Designing a minibinder for a bacterial ASCH domain-containing protein

A phenylalanine projects from a strand of the target, a bacterial ASCH domain-containing protein, and a 65-residue minibinder gathers its second helix and the following loop around that ring.

Target sequence: MERALIIKKVWLDKIFDEGKVWEMRSSRTQITGKIGLIESGSGLILGEAELTGCSQLPIPKDKGLIKYHHIEDLDMLDKWKYAWFLSRARRFHKPIPYHHPPGAVIWVRL

Starting binder sequence: MDSREVIAKVRNGEEMDSDEINLAMYYRVWRAGRDDLVLSPESEEDLKQFIKDYKELMGDEWIFR

Computed backbone of the complex, before any changes:
């Protein structure tokens, strides 16, 4: 895996443990493939997933879509407009330490 | 992944893994006339096969809740 995605703990836990398959972001991505998953602020890669694509358009504030993104407060979608699709998320047996580049907020190149 | 198995799981309300959940979701967006997915080549191929199998098995019937 060439890179890891930085995710806040509350959403990363839902990806690992609660079947959240959409990571909501402010922009689209052209990156696909296997990625590491970093808990924001931890210095650790906690696991991995497959990034299979993203929505082309902003996700509407539709309660029927909560089952995918797990964001109950739909006003958060005013900022986090695009779904990045994740499959096969899994925790590593042992978290992997990494060097956090100064200023990295979305991606870390590994 | 077997699109016929995913269709059956949706019909029967069976538990699905993340690949199956996402494939079913891609179809729902496509079926609603929304051409607003950007997918990896592998996922695009999976969706195309799902569309074919769904038409064969279910015709125009909507099986999603």

Every structure and every rise or fall in binding below comes from computation, with no measurement to confirm it. Target residues are marked as such, and all others belong to the binder. Each variant is made from and compared with the running best, initially the starting design.

1. Helix residue Asn22 touches target Val21 and hydrogen-bonds to the target's Ser87 and Leu86 backbone, while loop residue Ser40 meets target Thr32 and Thr52, pairing backbones with the latter. What do p.Asn22Met and p.Ser40Thr do together? Predicted affinity decreases sharply, and no reliable pose emerges. Methionine cannot reproduce the amide's hydrogen bonds, a plausible cause, although the threonine may contribute.

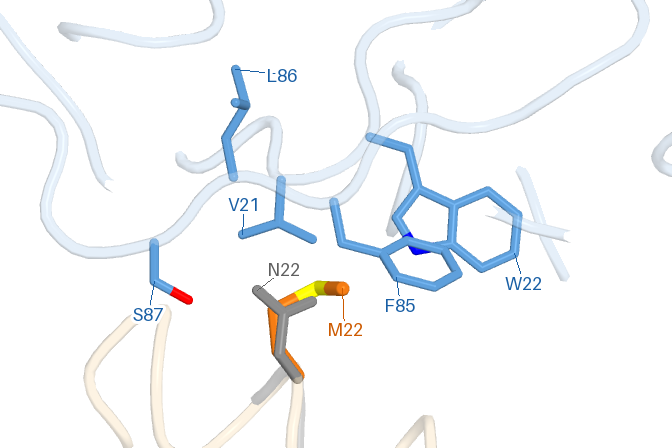
The p.Asn22Met variant laid onto the earlier pose, with the old side chain gray, the new one orange and target residues, including Val21, Leu86 and Ser87, blue. Only one of the repeated predictions is pictured each time, with dashes for its possible hydrogen bonds; some don't hold up in repeat predictions, and the text doesn't count them.

2. On the helix, Ser18 hydrogen-bonds to the backbone of target Arg88, and Arg28 bonds to target Tyr68 near the like charge of target Lys67. How do p.Ser18Glu and p.Arg28Lys fare? They are predicted to destabilize the complex greatly. The binder cannot be placed with confidence, perhaps because the new side chains have the wrong reach for those bonds.

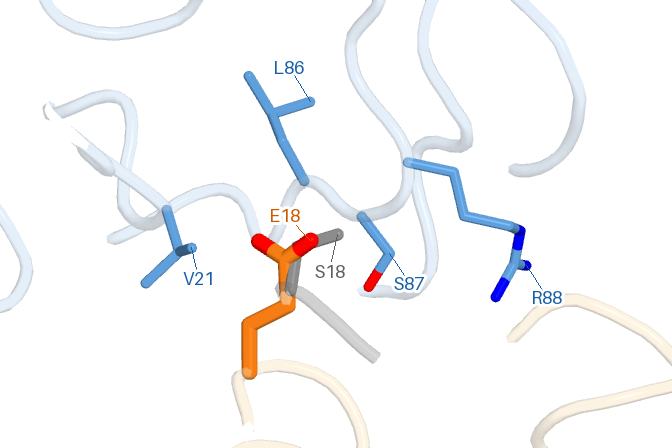
The site of p.Ser18Glu, with target Ser87 and Arg88.

3. Helix residue Tyr26 rests on target Phe85 and hydrogen-bonds to target Thr52. What follows from p.Tyr26Trp? The variant is a poorer predicted binder. Tryptophan touches both partners without the hydrogen bond, and its larger ring may fit this space less well.

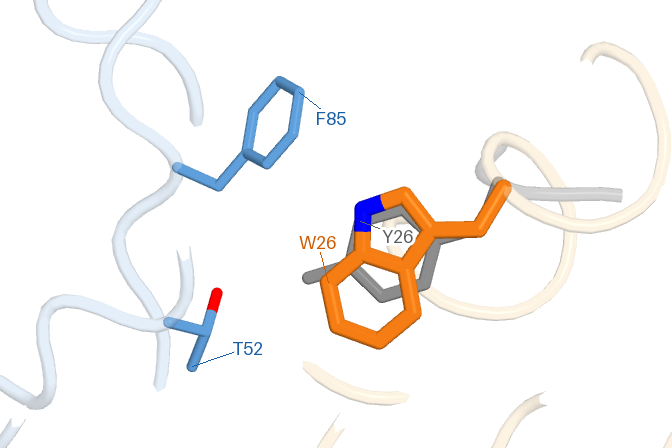
A view of p.Tyr26Trp beside target Thr52 and Phe85.

4. In the loop, Val38 pairs backbones with target Cys54 and leans on target Gln56. What is the effect of p.Val38Phe? Predicted affinity increases, and this becomes the running best. Phenylalanine keeps both contacts and adds packing against target Gln30, Thr32 and Cys54, so broader coverage probably helps. Elsewhere, Arg28 settles against target Leu65 and Tyr68, and Val29 against target Trp22.

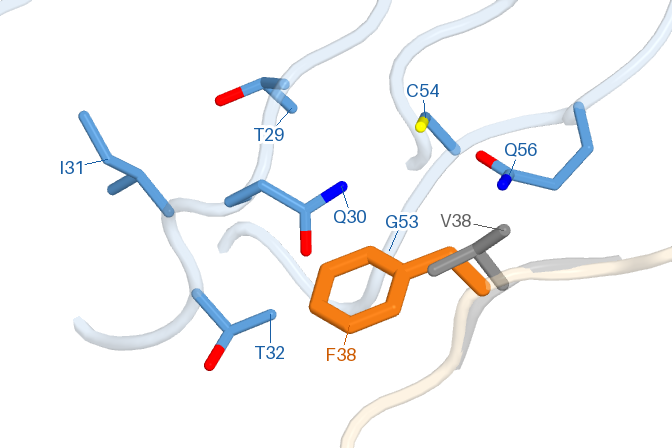
The p.Val38Phe substitution among target Gln30, Thr32, Cys54 and Gln56.

5. Helix residue Ile21 now touches target Val21 and Tyr68, next to Asn22 and its bonds to target Leu86 and Ser87. What comes of p.Ile21Val with p.Asn22Trp? The result is a far poorer predicted binder, lacking a dependable pose. A bulky indole probably cannot replace the small amide, though shortening residue 21 could also matter.

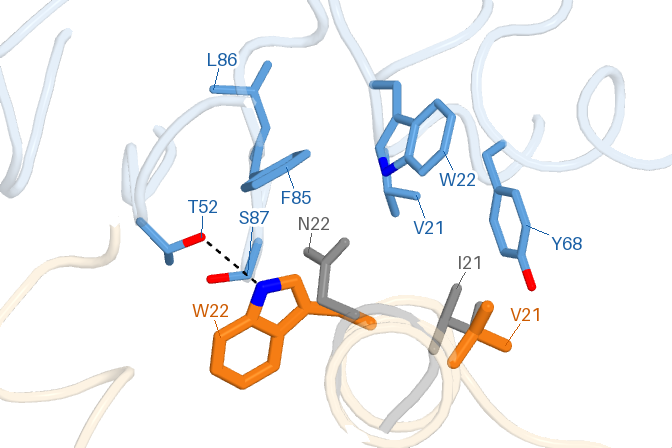
Both p.Asn22Trp and p.Ile21Val, with target Val21, Tyr68, Leu86 and Ser87.

6. Loop residue Leu39 lies against target Phe85. How does the complex respond to p.Leu39His? Predicted affinity decreases steeply, and the binding geometry becomes uncertain. A flat, polar imidazole is probably a poor stand-in for leucine's branched hydrocarbon beside this ring.

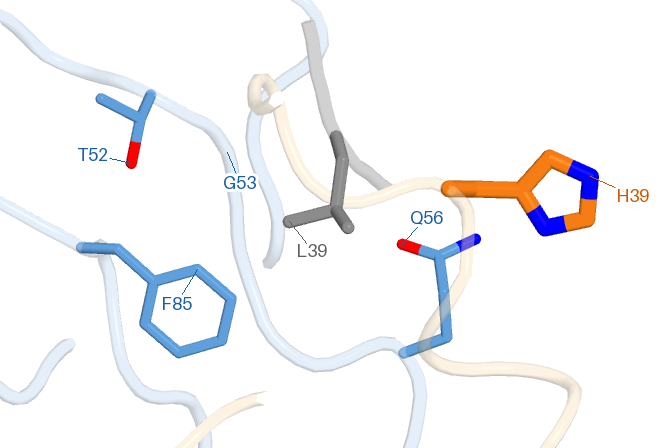
The p.Leu39His variant laid onto the earlier pose, near target Gly53 and Phe85.

7. Ile21 offers a nonpolar surface to target Val21 and Tyr68, and Asn22 offers hydrogen bonds to target Leu86 and Ser87. What if p.Ile21Lys and p.Asn22Leu are combined? The pair is predicted to destabilize the complex strongly. Lys21 only grazes target Tyr68, Leu22 rests on target Trp22 with no hydrogen bonds, and Arg28 loses target Leu65 and Tyr68. Mismatched polarity at either position could be responsible.

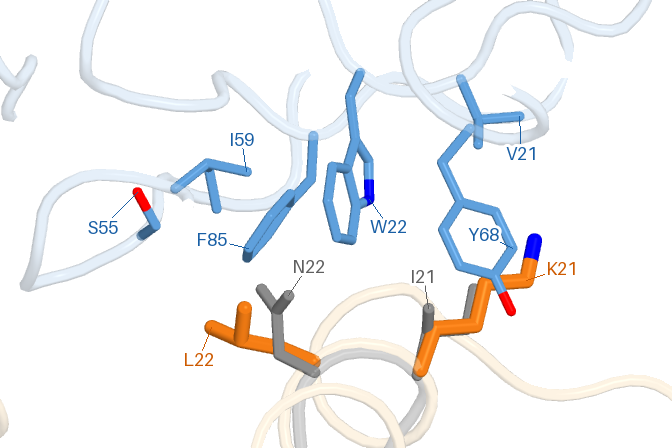
The p.Asn22Leu and p.Ile21Lys substitutions near target Val21, Trp22 and Tyr68, with the old binder laid onto the new pose.

8. What happens when p.Leu39Met replaces the loop leucine on target Phe85 with another nonpolar residue? Predicted affinity decreases greatly, with no trustworthy pose. Since histidine fares similarly, leucine's shape may matter beyond its hydrophobicity, either for this contact or for organizing the loop.

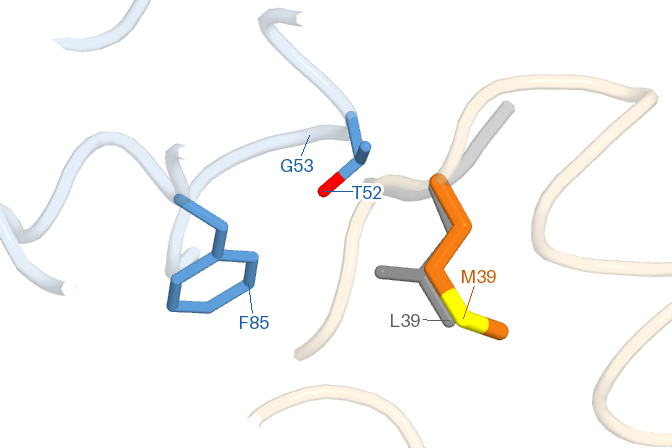
A close-up of p.Leu39Met with target Thr52, Gly53 and Phe85.

9. Where Ile21 meets target Val21 and Tyr68, what does p.Ile21Tyr bring? Predicted affinity is essentially unchanged, so the running best keeps isoleucine. Tyrosine holds both partners, while Arg28 stops packing against target Leu65 and Tyr68. The position seems to accept a ring that still supplies nonpolar surface.

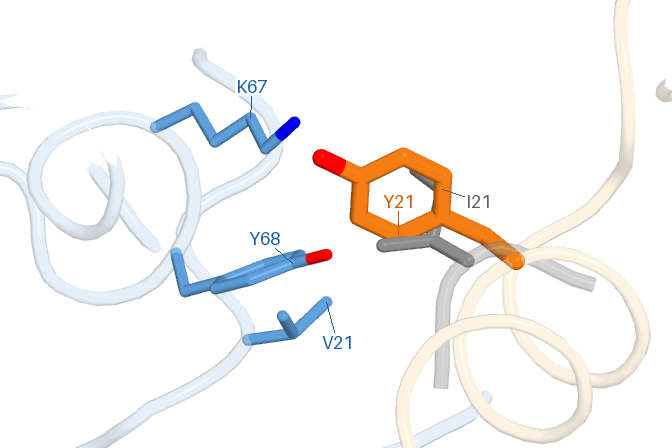
The p.Ile21Tyr substitution beside target Val21, Lys67 and Tyr68.

10. Ser18 bonds to the backbone of target Arg88, and Phe38 covers target Gln30, Thr32, Cys54 and Gln56. How does p.Ser18Asp with p.Phe38Val compare? It is a much poorer predicted binder. Asp18 touches target Val21 and Ser87 but loses the bond, possibly because a carboxylate cannot donate one. Val38 keeps its backbone pairing but covers less, and Arg28 loses its bond to target Tyr68. Either substitution may be costly.

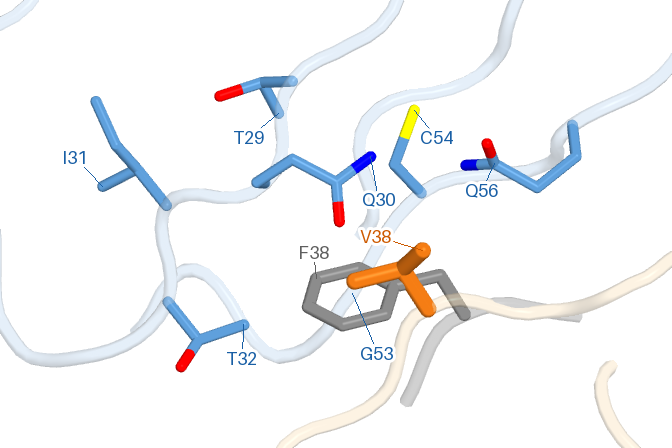
The site of p.Phe38Val, with target Gln30, Thr32, Cys54 and Gln56.

11. Tyr26 and Ser40 both hydrogen-bond to target Thr52, and they touch target Phe85 and Thr32 respectively. What results from p.Tyr26Leu and p.Ser40Asn? Predicted affinity decreases markedly. Leu26 retains only target Phe85, while Asn40 keeps the backbone bond and touches both threonines. Hydrogen bonds from Asp19 to target Ser87 and from Arg28 to target Tyr68 disappear, suggesting that one or both substitutions shift the helix.

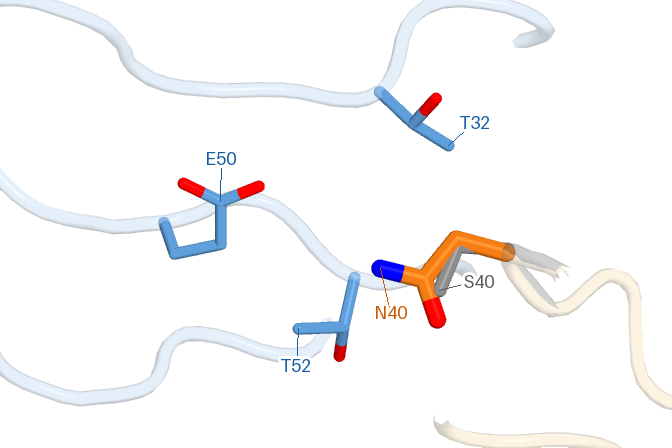
A view of p.Ser40Asn near target Thr32, Glu50 and Thr52.

12. In the loop, Asp35 touches target Leu57 and Leu39 touches target Phe85. What do p.Asp35Met and p.Leu39Met yield? They are predicted to destabilize the complex severely, leaving no credible pose. Met39 does this alone, so Met35 offers no evident rescue, and its own effect is unknown.

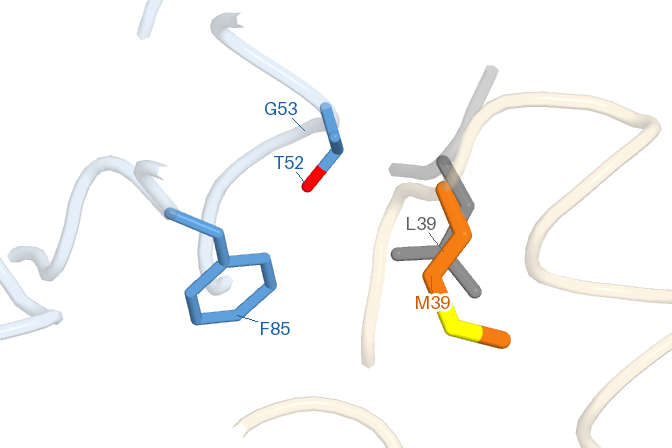
The p.Leu39Met substitution alongside target Thr52, Gly53 and Phe85.

13. Tyr26 bonds to target Thr52 while resting on target Phe85, and Phe38 spreads over the patch around target Cys54. Where do p.Tyr26Phe and p.Phe38Val lead? They give a far poorer predicted binder. Phe26 keeps the ring contact without the bond, Val38 no longer reaches target Thr32, and Ile21 and Asn22 both leave target Val21. Undoing the favorable change of variant 4 is a likely contributor, but the two effects are not separated.

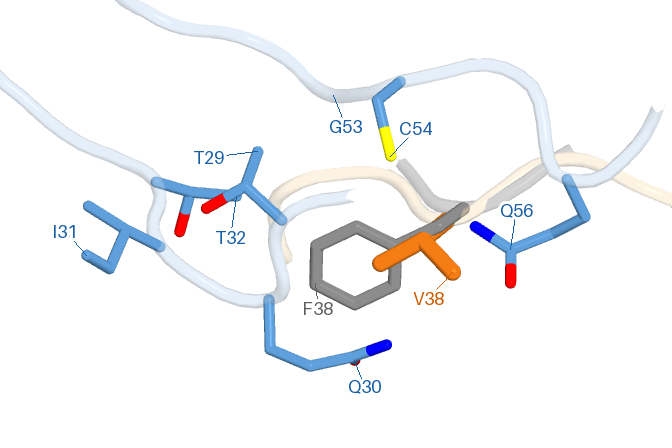
A close-up of p.Phe38Val among target Gln30, Thr32 and Cys54.

14. Ile21 contacts target Val21 and Tyr68, and Asp35 contacts target Leu57. What is expected of p.Ile21Glu with p.Asp35Glu? Predicted affinity decreases. Glu21 scarcely reaches target Tyr68, Glu35 finds no lasting partner, and Arg28 and Val29 lose packing. Like lysine before it, glutamate may be too polar for the surface facing position 21, though neither is tested alone.

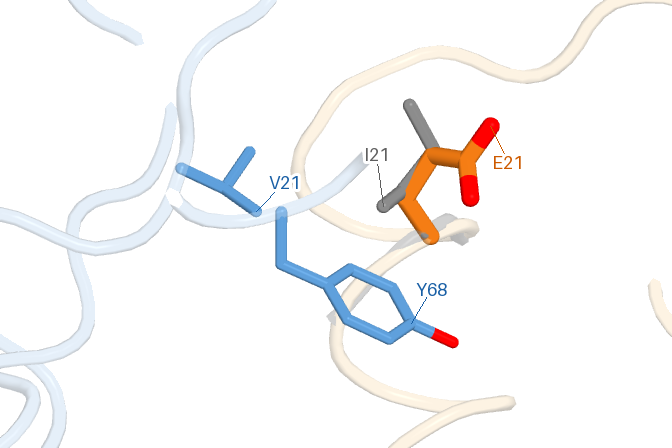
The p.Ile21Glu substitution with target Val21 and Tyr68.

15. Tyr26 engages target Thr52 and Phe85, and Val29, a helical turn away, touches target Trp22. How do p.Tyr26Phe and p.Val29Ile fare? They are predicted to stabilize the complex, and both enter the running best. Phe26 stays on target Phe85, while Ile29 has no persistent target contact. Asn22 gains a hydrogen bond to target Trp22, and Ser18 and Ser40 gain packing on target Ser87 and Thr52, though Met25 leaves target Phe85. The local contacts do not explain the gain, which may reflect a reseated helix.

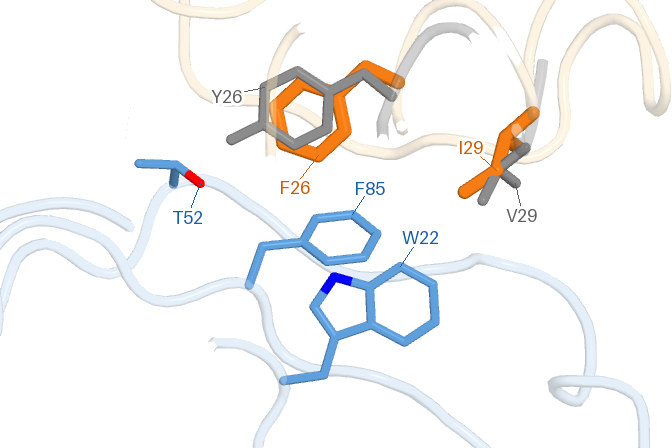
Both p.Tyr26Phe and p.Val29Ile, with target Trp22, Thr52 and Phe85.

16. Phe26 sits on target Phe85, and Phe38 on target Gln30, Thr32, Cys54 and Gln56. What follows from p.Phe26Met with p.Phe38Gly? Predicted affinity decreases drastically, and no convincing pose remains. Removing both rings probably sacrifices packing, and glycine may loosen the backbone that pairs with the target strand.

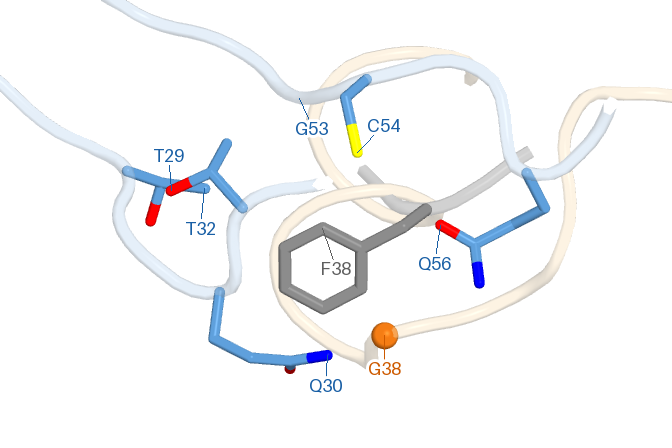
The p.Phe38Gly variant laid onto the earlier pose, by target Gln30, Thr32 and Cys54.

17. Ser18 touches target Ser87 and bonds to the backbone of target Arg88, while loop residue Leu37 lies on target Phe85. What do p.Ser18His and p.Leu37Gln do? They make a much poorer predicted binder whose placement is uncertain. Histidine may crowd a site suited to serine, or glutamine may weaken the nonpolar cover of the target's ring.

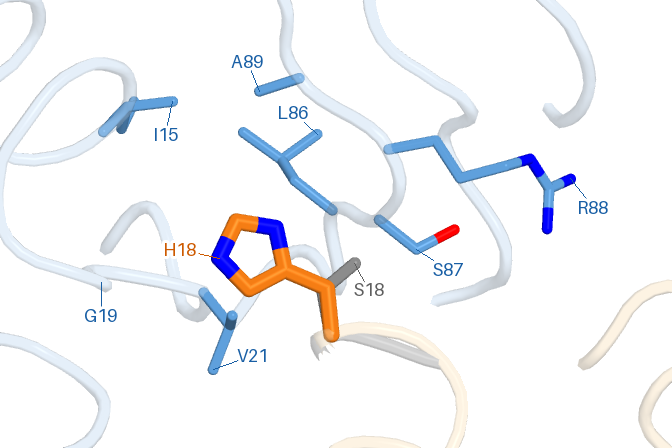
A view of p.Ser18His near target Val21, Ser87 and Arg88.

18. Loop residue Arg34 has no stable partner on the target, whereas Phe38 contacts target Gln30, Thr32, Cys54 and Gln56. What comes of p.Arg34Asn with p.Phe38Val? Predicted affinity increases, and both are carried forward. Asn34 hydrogen-bonds to the target's Ser55 and Gln56 backbone. Val38 touches target Gln30 and Cys54 and keeps its backbone pairing, while Met25 trades target Tyr68 for target Leu57 and Pro58. The new bonds may anchor the loop so that the ring is no longer needed, although Asn34 is never tested alone.

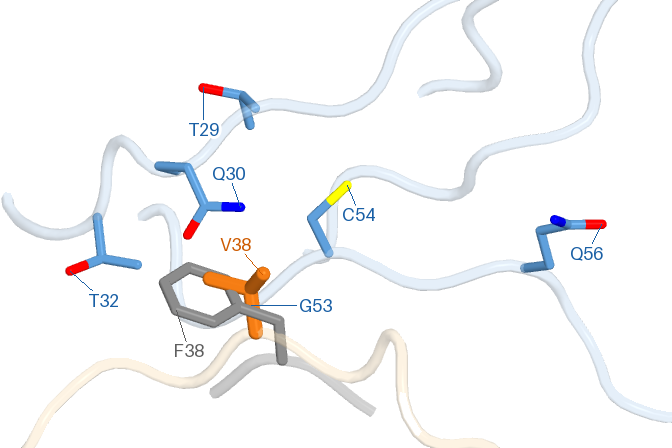
The p.Phe38Val substitution beside target Gln30, Cys54 and Gln56.

Variant 18 is the best overall and a far better predicted binder than the start. It carries p.Tyr26Phe, p.Val29Ile and p.Arg34Asn, with position 38 back at valine.

Final binder sequence: MDSREVIAKVRNGEEMDSDEINLAMFYRIWRAGNDDLVLSPESEEDLKQFIKDYKELMGDEWIFR

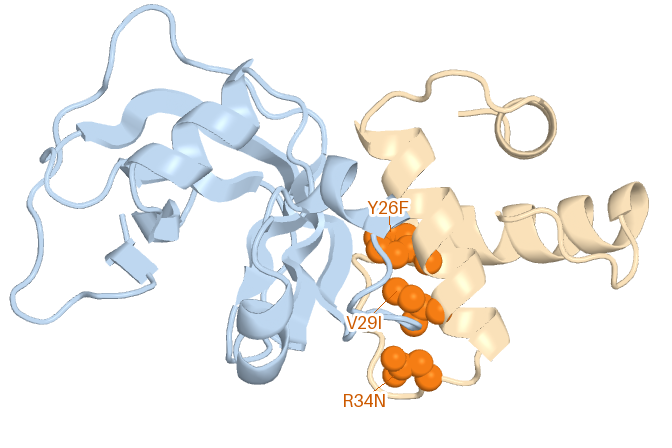
The whole final complex, with the target pale blue, the binder pale orange and side chains that differ from the start as orange spheres.

The predictions favor small polar side chains at the start of the binder helix. Ser18 bonds to the backbone of target Arg88, Asp19 forms a salt bridge with that arginine, and Asn22 bonds to target Trp22, Leu86 and Ser87. They also favor a nonpolar face, with isoleucine or tyrosine at position 21 against target Tyr68, and Met25, Phe26 and Ile29 all meeting target Phe85 in the final model. A single aromatic ring appears to suit position 26, where the hydroxyl is dispensable.

In the loop, the favored design follows the target strand through hydrogen bonds, from Asn34 to target Ser55 and Gln56, and from the backbones of Val38 and Ser40 to target Cys54 and Thr52. Position 38 depends on context: phenylalanine is preferred in the starting loop, while valine serves alongside Asn34. Leu39 seems worth keeping, although it makes no steady target contact in the final model.

The predictions argue against tryptophan at position 26 and histidine or methionine at 39. Less firmly, because the evidence comes from paired substitutions, they disfavor charge at 21, nonaromatic residues at 26, glutamine at 37, glycine at 38, and replacing Ser18, Asn22 or Ser40.